A minibinder against the bacterial ribosomal protein bL21

The surface this binder covers on bL21, a protein of the large ribosomal subunit, is a patch of beta strands and an adjoining loop, with hydrophobic side chains lying beside charged ones. All structures and outcomes here are computed, so even a believable effect on binding is only a prediction.

Target sequence: MFAIIELGAKQFKVSPDQVFVAEKTGNTVGSTVETKVLLLSDNNKVNIGSPALSGAKVTLKVLEDCKGEKIHGFKYKKRKNYKKSWGHRQQLQKLQVVSISG

Starting binder, 79 residues: GRRIIRLARKLARILQRPPSEETKKEALRVFKELVKAIREDGEDDEDSREMKEYILYRSIIRMVRKGVDPKEIQKILNQ

Modelled complex:
């Protein structure tokens, strides 16, 4: 069983209890986030949204805030000394799939 | 799998064209062949299953974004 969800501008393939990292959602650690489901696969039955499934949801729990690795493209056009990264790091959150329903 | 990859590439090329009823019908025709190739593939290791799932769901999402009717996609999957 898996679902394809849209979170921000990106899509994620998620399974029950899976932990993954995404861009910060604007929700606090410990809170839950419901997201729309683009596609749901369960027992070889595939349900396709147009563009989302109205009867399906994925509930995520925000486990922690974290910072990503330095963004390489941020510096590469500036000068030939772009190998130095500034301290800018992408703001991310670790999320866990609590439930997939639909 | 070389037939699966060839069909997935063919589908991707079709979907790069401007959306039209002819393009959508062609996409569905190639998608039907792709689904058949996936189901007939005898490789069943974890890497092969993961590749097939990736190709399948990405193809579906791309078709929906180009305006292909999800009901037509579902009919193919239910065969």
């Amino acid at each position: 069983m898996f679902a394809i969800i849209e979170l921000g501008a990106k899509q994620f393939k998620v399974s029950p209890d899976q932990v993954f990292v995404a861009e910060k959602t604007g929700n606090t650690v410990g809170s839950t986030v419901e997201t729309k489901v683009l596609l749901l696969s369960d027992n070889n039955k595939v349900n396709i949204g147009s563009p989302a499934l109205s009867g399906a949801k994925v509930t995520l729990k925000v486990l922690e805030d974290c910072k990503g690795e330095k963004i390489h493209g941020f510096k590469y056009k500036k000068r030939k000394n772009y190998k130095k990264s500034w301290g800018h790091r992408q703001q991310l959150q670790k999320l866990q799939v609590v439930s997939i329903s639909g | 799998g070389r037939r699966i990859i060839r069909l997935a590439r063919k589908l991707a090329r079709i979907l790069q064209r401007p959306p039209s009823e002819e393009t959508k019908k062609e996409a569905l025709r190639v998608f039907k062949e792709l689904v058949k190739a996936i189901r007939e593939d005898g490789e069943d290791d974890e890497d092969s299953r993961e590749m097939k799932e990736y190709i399948l769901y990405r193809s579906i999402i791309r078709m929906v974004r180009k305006g292909v009717d999800p009901k037509e996609i579902q009919k193919i999957l239910n065969q």

From helix 3 of the binder, Glu53 forms a salt bridge with target Lys13, while Tyr57, Ile60 and Ile61 cover target Ile4, Leu39 and Ile48. Helix 4 lies along target Val46, Ile48 and Ser50. Each variant is made from, and compared with, the best design so far, called the template. All edits are in the binder.

The first variant combines Y57P, R65S and P70Q. Tyr57 rests on target Ile4 and Lys13, Arg65 grazes Gln11, and Pro70 sits against Ile48 and Ser50. The result is a predicted loss, with no reliable placement of the binder. Proline could distort helix 3, although no edit is isolated.

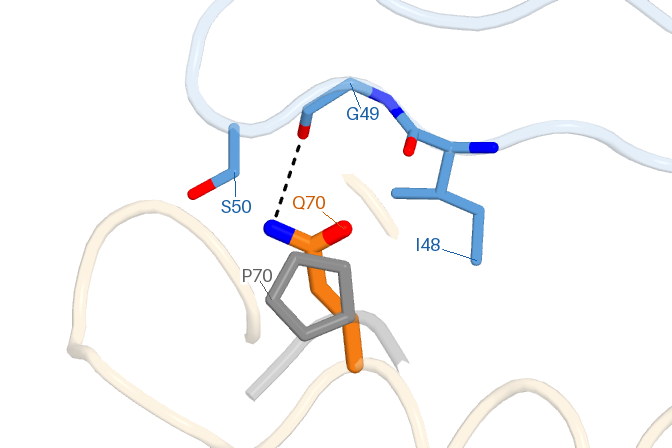
P70Q near target Ile48, Gly49 and Ser50, with the old side chain gray, the new one orange and target residues blue. Each close-up shows one of several predicted models, with close polar atoms joined by dashes; the description keeps to bonds found in a majority of the models.

Y57V and R65S replace the same tyrosine and arginine, leaving Pro70 alone. Computed binding goes down, and the pose is again uncertain. Even without a new proline these changes are costly, perhaps because valine cannot cover what the ring did.

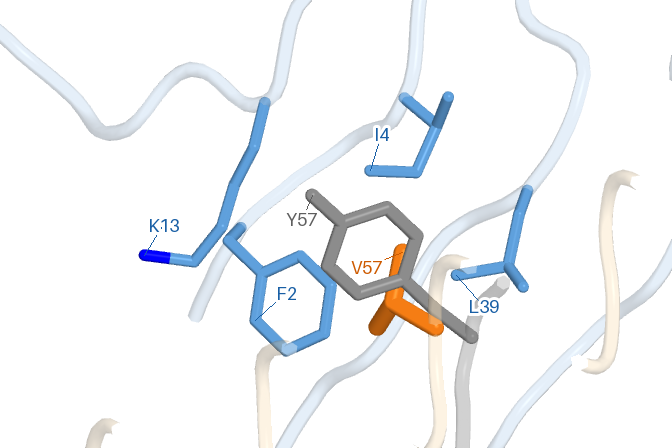
Y57V near target Phe2, Ile4, Lys13 and Leu39.

T23R in helix 2 and Y54M in helix 3 change residues with no consistent target contact. The calculation favors this variant, which becomes the template. Arg23 makes no lasting contact, but Met54 lies against target Lys13, and its flexible chain may suit the lysine's hydrocarbon stem. In this model Glu50 also pairs with Lys13, and Arg65 with target Glu6.

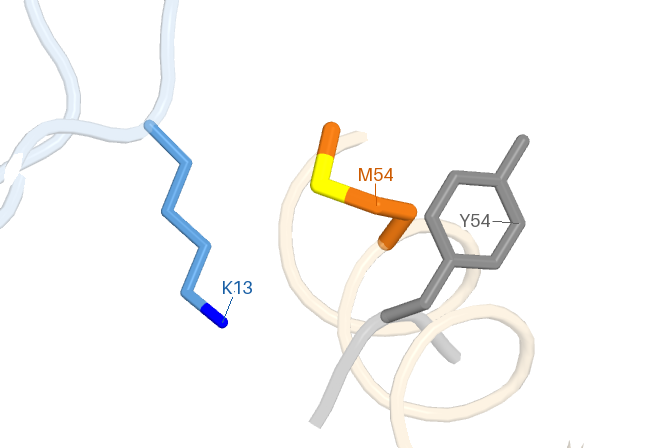
Y54M beside target Lys13.

E53Y, Y57A and R65F replace the partners of target Lys13 and Glu6, along with the ring that now covers Phe2, Ile4 and Leu39. The variant is inferior by the score and has no dependable pose. Losing charge pairing and hydrophobic cover together is a plausible cause.

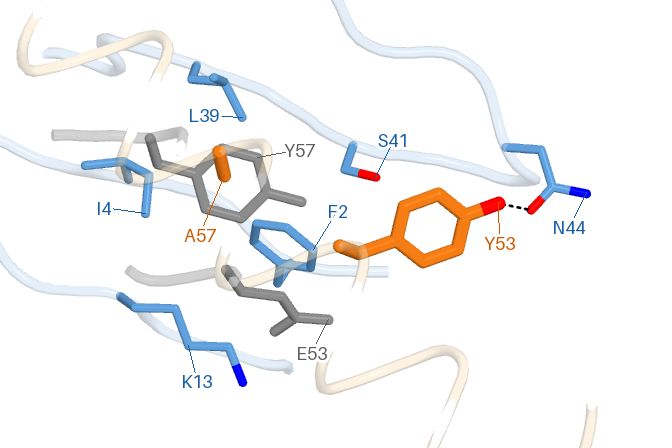
Y57A and E53Y near target Phe2, Ile4, Lys13 and Leu39.

Next come R65L, at the salt bridge to target Glu6, and I73L, where helix 4 meets Ile48. Computed binding falls. Leu73 still touches Ile48 whereas Leu65 finds no regular partner, so the missing salt bridge is the likelier explanation.

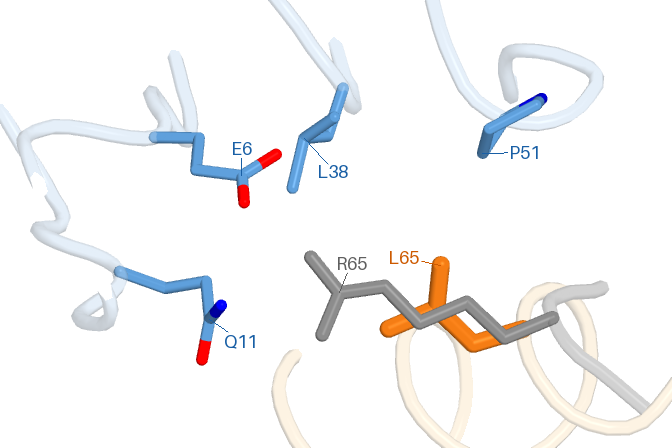
R65L near target Glu6, Gln11, Leu38 and Pro51.

E50Q and E53L neutralize the glutamates that pair with target Lys13. The calculation disfavors this and cannot place the binder with confidence. The lysine probably needs an acidic partner.

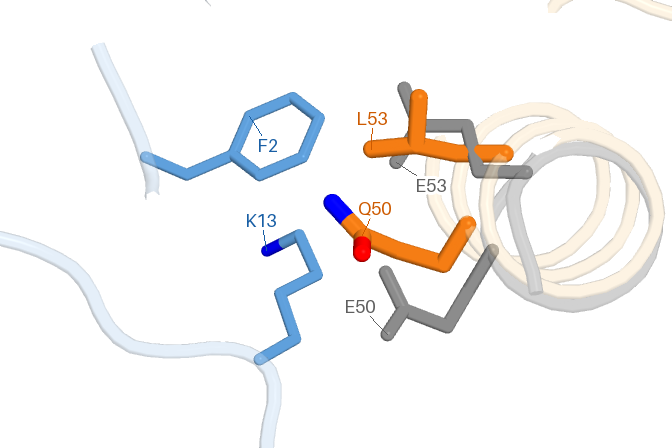
E53L and E50Q near target Phe2 and Lys13.

E53K and Y57R put positive charges in place of a partner of target Lys13 and the ring over Phe2, Ile4 and Leu39. A large predicted loss follows, with no trustworthy pose. Lys53 would face a like charge, and Arg57 would bring charge onto a hydrophobic patch.

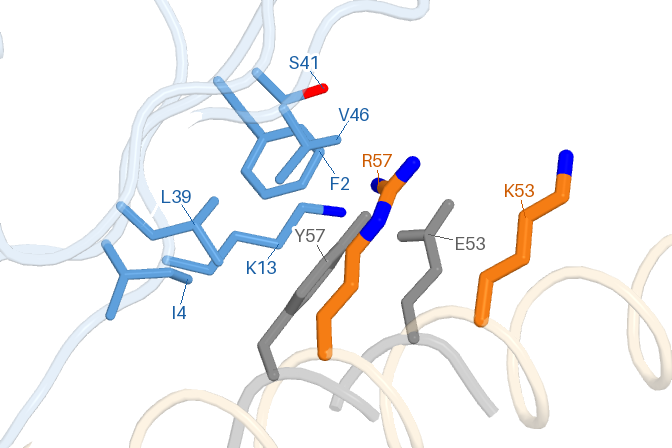
Y57R and E53K near target Phe2, Ile4, Lys13 and Leu39.

M54L alters the residue lying on target Lys13, and P70R the one against Ile48 and Ser50. This pair is inferior by the score, and its docking is unresolved. Arginine may be too big for the spot, or leucine may fit the lysine less well than methionine.

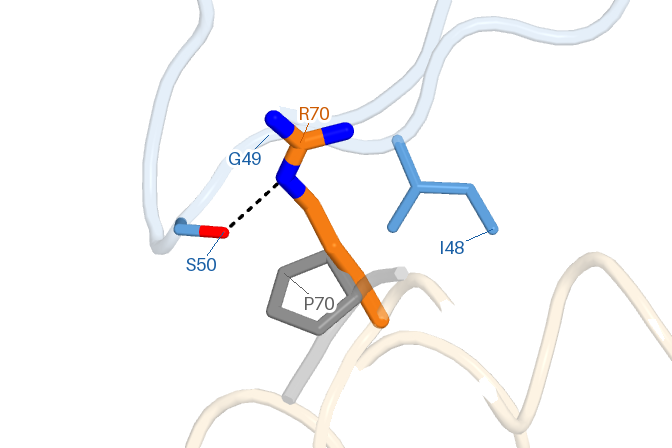
P70R near target Ile48, Gly49 and Ser50.

I60V shortens a side chain touching target Leu39 and Ile48, while V64E replaces the valine against Pro51. Computed binding drops sharply, and no convincing pose emerges. Burying a carboxylate against proline is probably a greater penalty than trimming a methyl group.

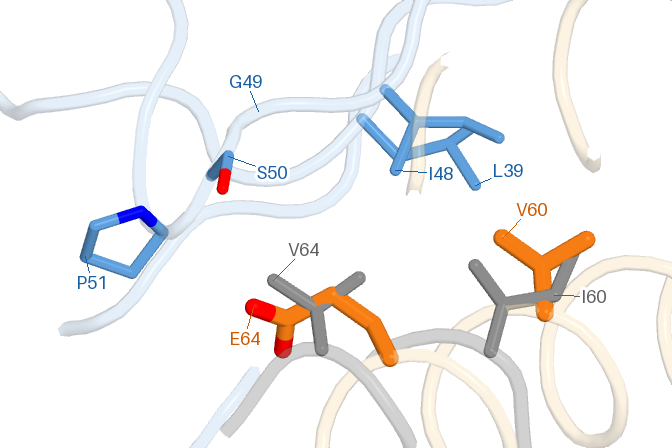
V64E and I60V near target Leu39, Ile48 and Pro51.

M54R, R58D and R65L change the binder's contact with target Lys13, a light touch on Gln11 and the salt bridge to Glu6. The outcome is a predicted loss. None of the new residues holds a contact, and Glu50 lets go of Lys13. Arg54 may be repelled by that lysine, but the edits cannot be separated.

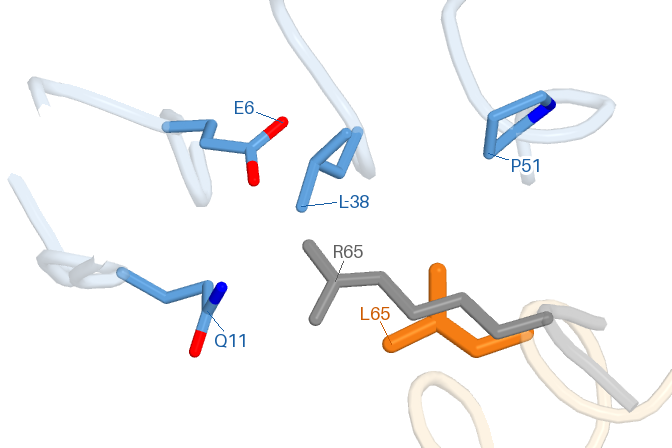
R65L near target Glu6, Gln11, Leu38 and Pro51.

I60R and Q74R introduce arginine where isoleucine meets target Leu39 and Ile48 and where glutamine brushes Val46 and Ile48. The calculation strongly disfavors the variant, leaving its position in doubt. A long, charged residue at 60 would be hard to accommodate among those aliphatic side chains.

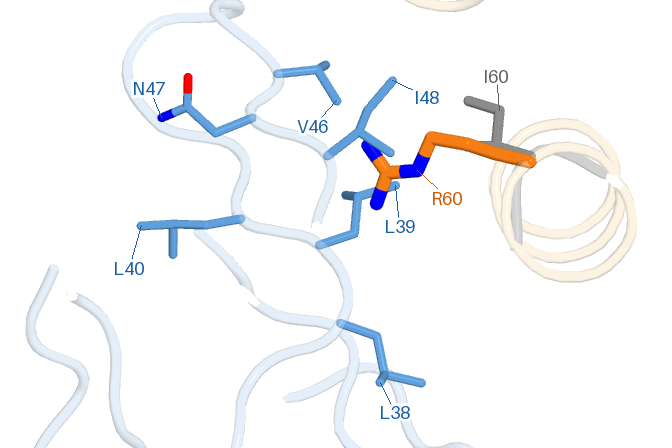
I60R near target Leu39, Val46 and Ile48, with the variant laid onto the earlier design's pose.

E53R reverses the charge facing target Lys13, and Y57F removes the hydroxyl from the ring over Phe2, Ile4 and Leu39. Computed binding goes down. Arg53 has no stable contact, and Phe57 keeps Phe2 and Leu39 but loses Ile4, although Gln74 gains a hydrogen bond to the backbone of target Val46. The broken salt bridge seems the more serious change.

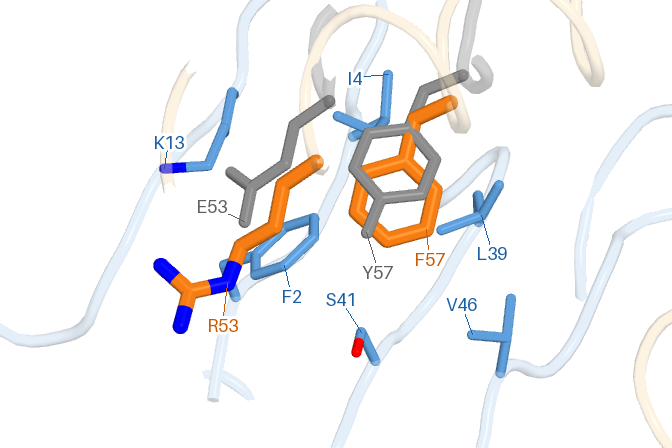
Y57F and E53R near target Phe2, Ile4, Lys13 and Leu39.

I60K revisits the contact with target Leu39 and Ile48, together with L77F at a residue that just reaches Ile48. The variant is far inferior by the score and lacks a credible pose. As with arginine, charge at 60 is the likely trouble, though the larger ring at 77 could contribute.

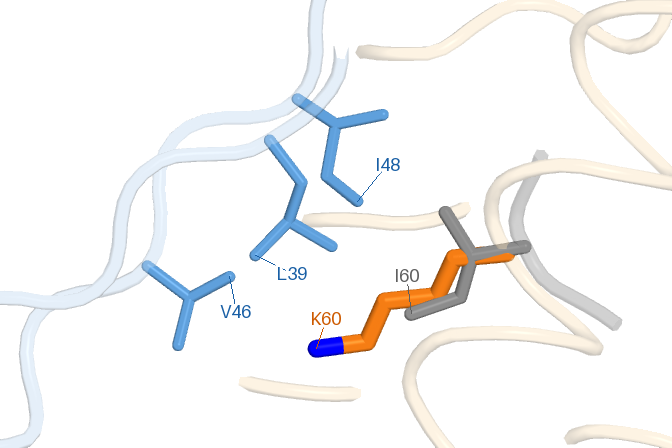
I60K near target Leu39, Val46 and Ile48.

S48A changes a helix 3 serine with no regular contact, and E50D shortens a partner of target Lys13. Computed binding is essentially unchanged, and the template stays. Neither new residue engages the target, so the Glu50 salt bridge appears dispensable while Glu53 remains.

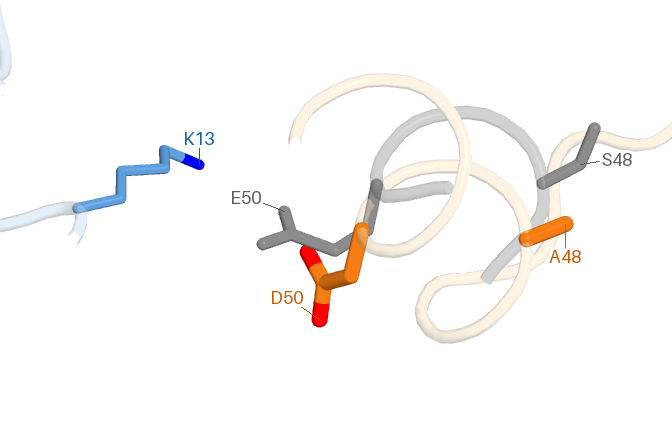
E50D and S48A with target Lys13.

I60V returns at the contact with target Leu39 and Ile48, now with P70A at the contact with Ile48 and Ser50. This is a predicted gain, and it becomes the template. Val60 and Ala70 each retain only Ile48, Glu50 releases Lys13, and Ile61 leaves Ile4. However, Gln74 now lies against target Val46 and Asn47 and hydrogen-bonds to the Ile48 backbone. Smaller side chains may let helix 4 settle closer to that strand. The result also points to V64E as the earlier problem.

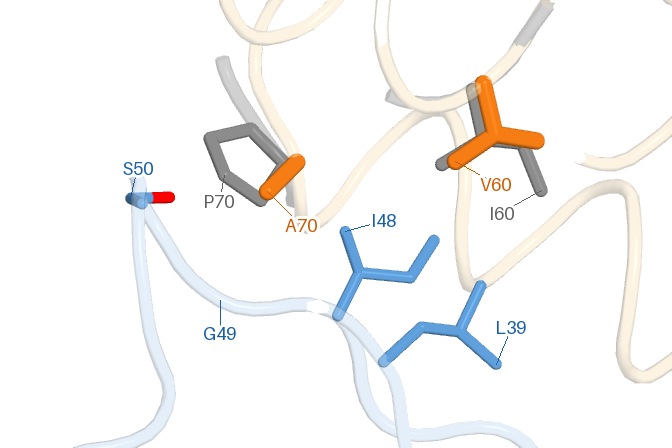
P70A and I60V near target Leu39, Ile48 and Ser50.

I61W enlarges a residue touching target Leu38, while Q74F replaces the glutamine that runs along Val46 and hydrogen-bonds to Asn47 and the Ile48 backbone. The predicted loss is large, and the binder has no well-defined position. Phenylalanine cannot make those hydrogen bonds, and either ring could crowd the interface.

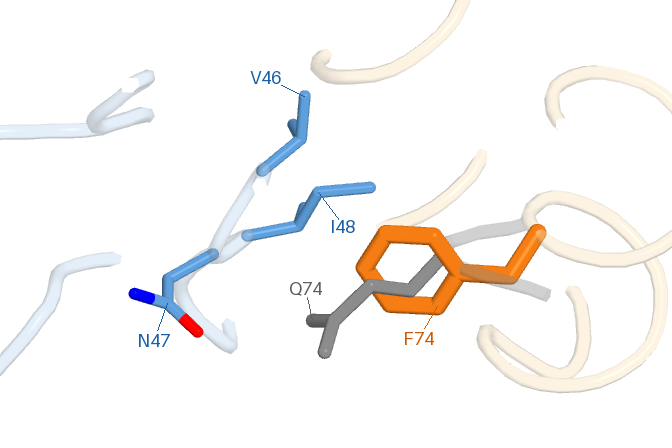
Q74F near target Val46, Asn47 and Ile48.

A8G changes a helix 1 residue with no steady partner on the target, and L77V shortens the side chain on target Val46. The variant is superior by the score and is carried forward. Val77 keeps Val46 and Gly8 adds no contact. A snugger fit is possible, but the contacts do not explain the gain.

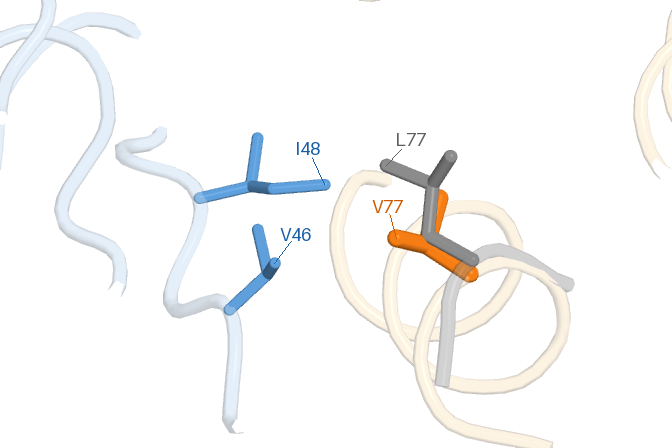
L77V near target Val46 and Ile48.

F31L in helix 2 and E43D in a loop alter residues without lasting target contacts, and I73L again changes a neighbor of target Ile48. Computed binding goes up, and all are kept. Leu73 only skims Ile48 and the others still make no contact, so the interface offers no clear reason.

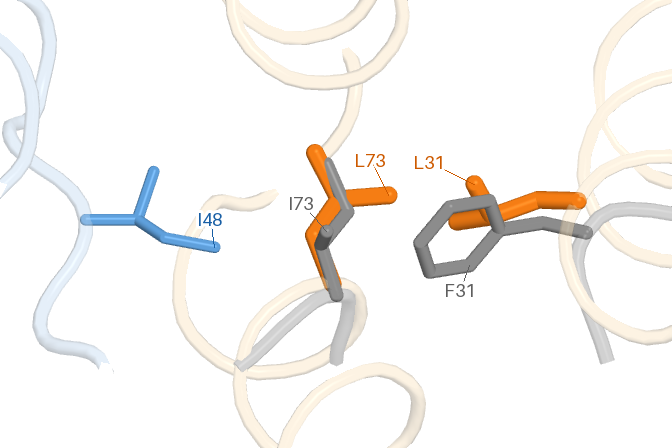
I73L and F31L with target Ile48.

That variant is the best design overall, far superior to the start by the score and with a confidently predicted interface.

Final binder: GRRIIRLGRKLARILQRPPSEERKKEALRVLKELVKAIREDGDDDEDSREMKEMILYRSVIRMVRKGVDAKELQKIVNQ

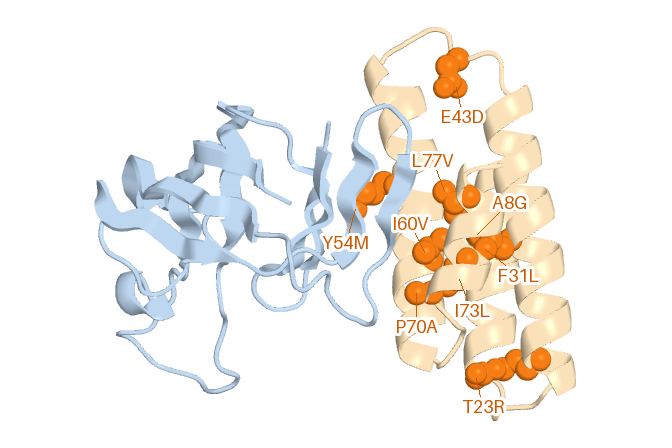
The final complex, with the target pale blue, the binder pale orange and side chains that differ from the start as orange spheres.

The predictions favor a hydrophobic center flanked by matched charges. On helix 3, that means an aromatic Tyr57 over target Phe2, Ile4 and Leu39, with aliphatic Ile61 on Ile4 and Leu38 and flexible Met54 on Ile4, Gln11 and Lys13. Target Lys13 calls for an acid, chiefly Glu53, with Glu50 an optional partner that pairs again in the final model. Target Glu6 calls for a base, Arg65, and binder Arg58 adds a hydrogen bond to the Gln11 backbone.

Along target Val46 to Ile48, the calculation favors compact nonpolar residues, Val60, Ala70 and Val77, together with amides that reach the strand's backbone, Gln74 at Ile48 and Asn78 at Val46. It disfavors variants that put charge at binder positions 57, 60 or 64, remove the ring at 57, abandon the salt bridges at 53 or 65, or add bulk at 61, 70, 74 or 77. Because the edits came in groups, these preferences are inferences from the pattern as a whole.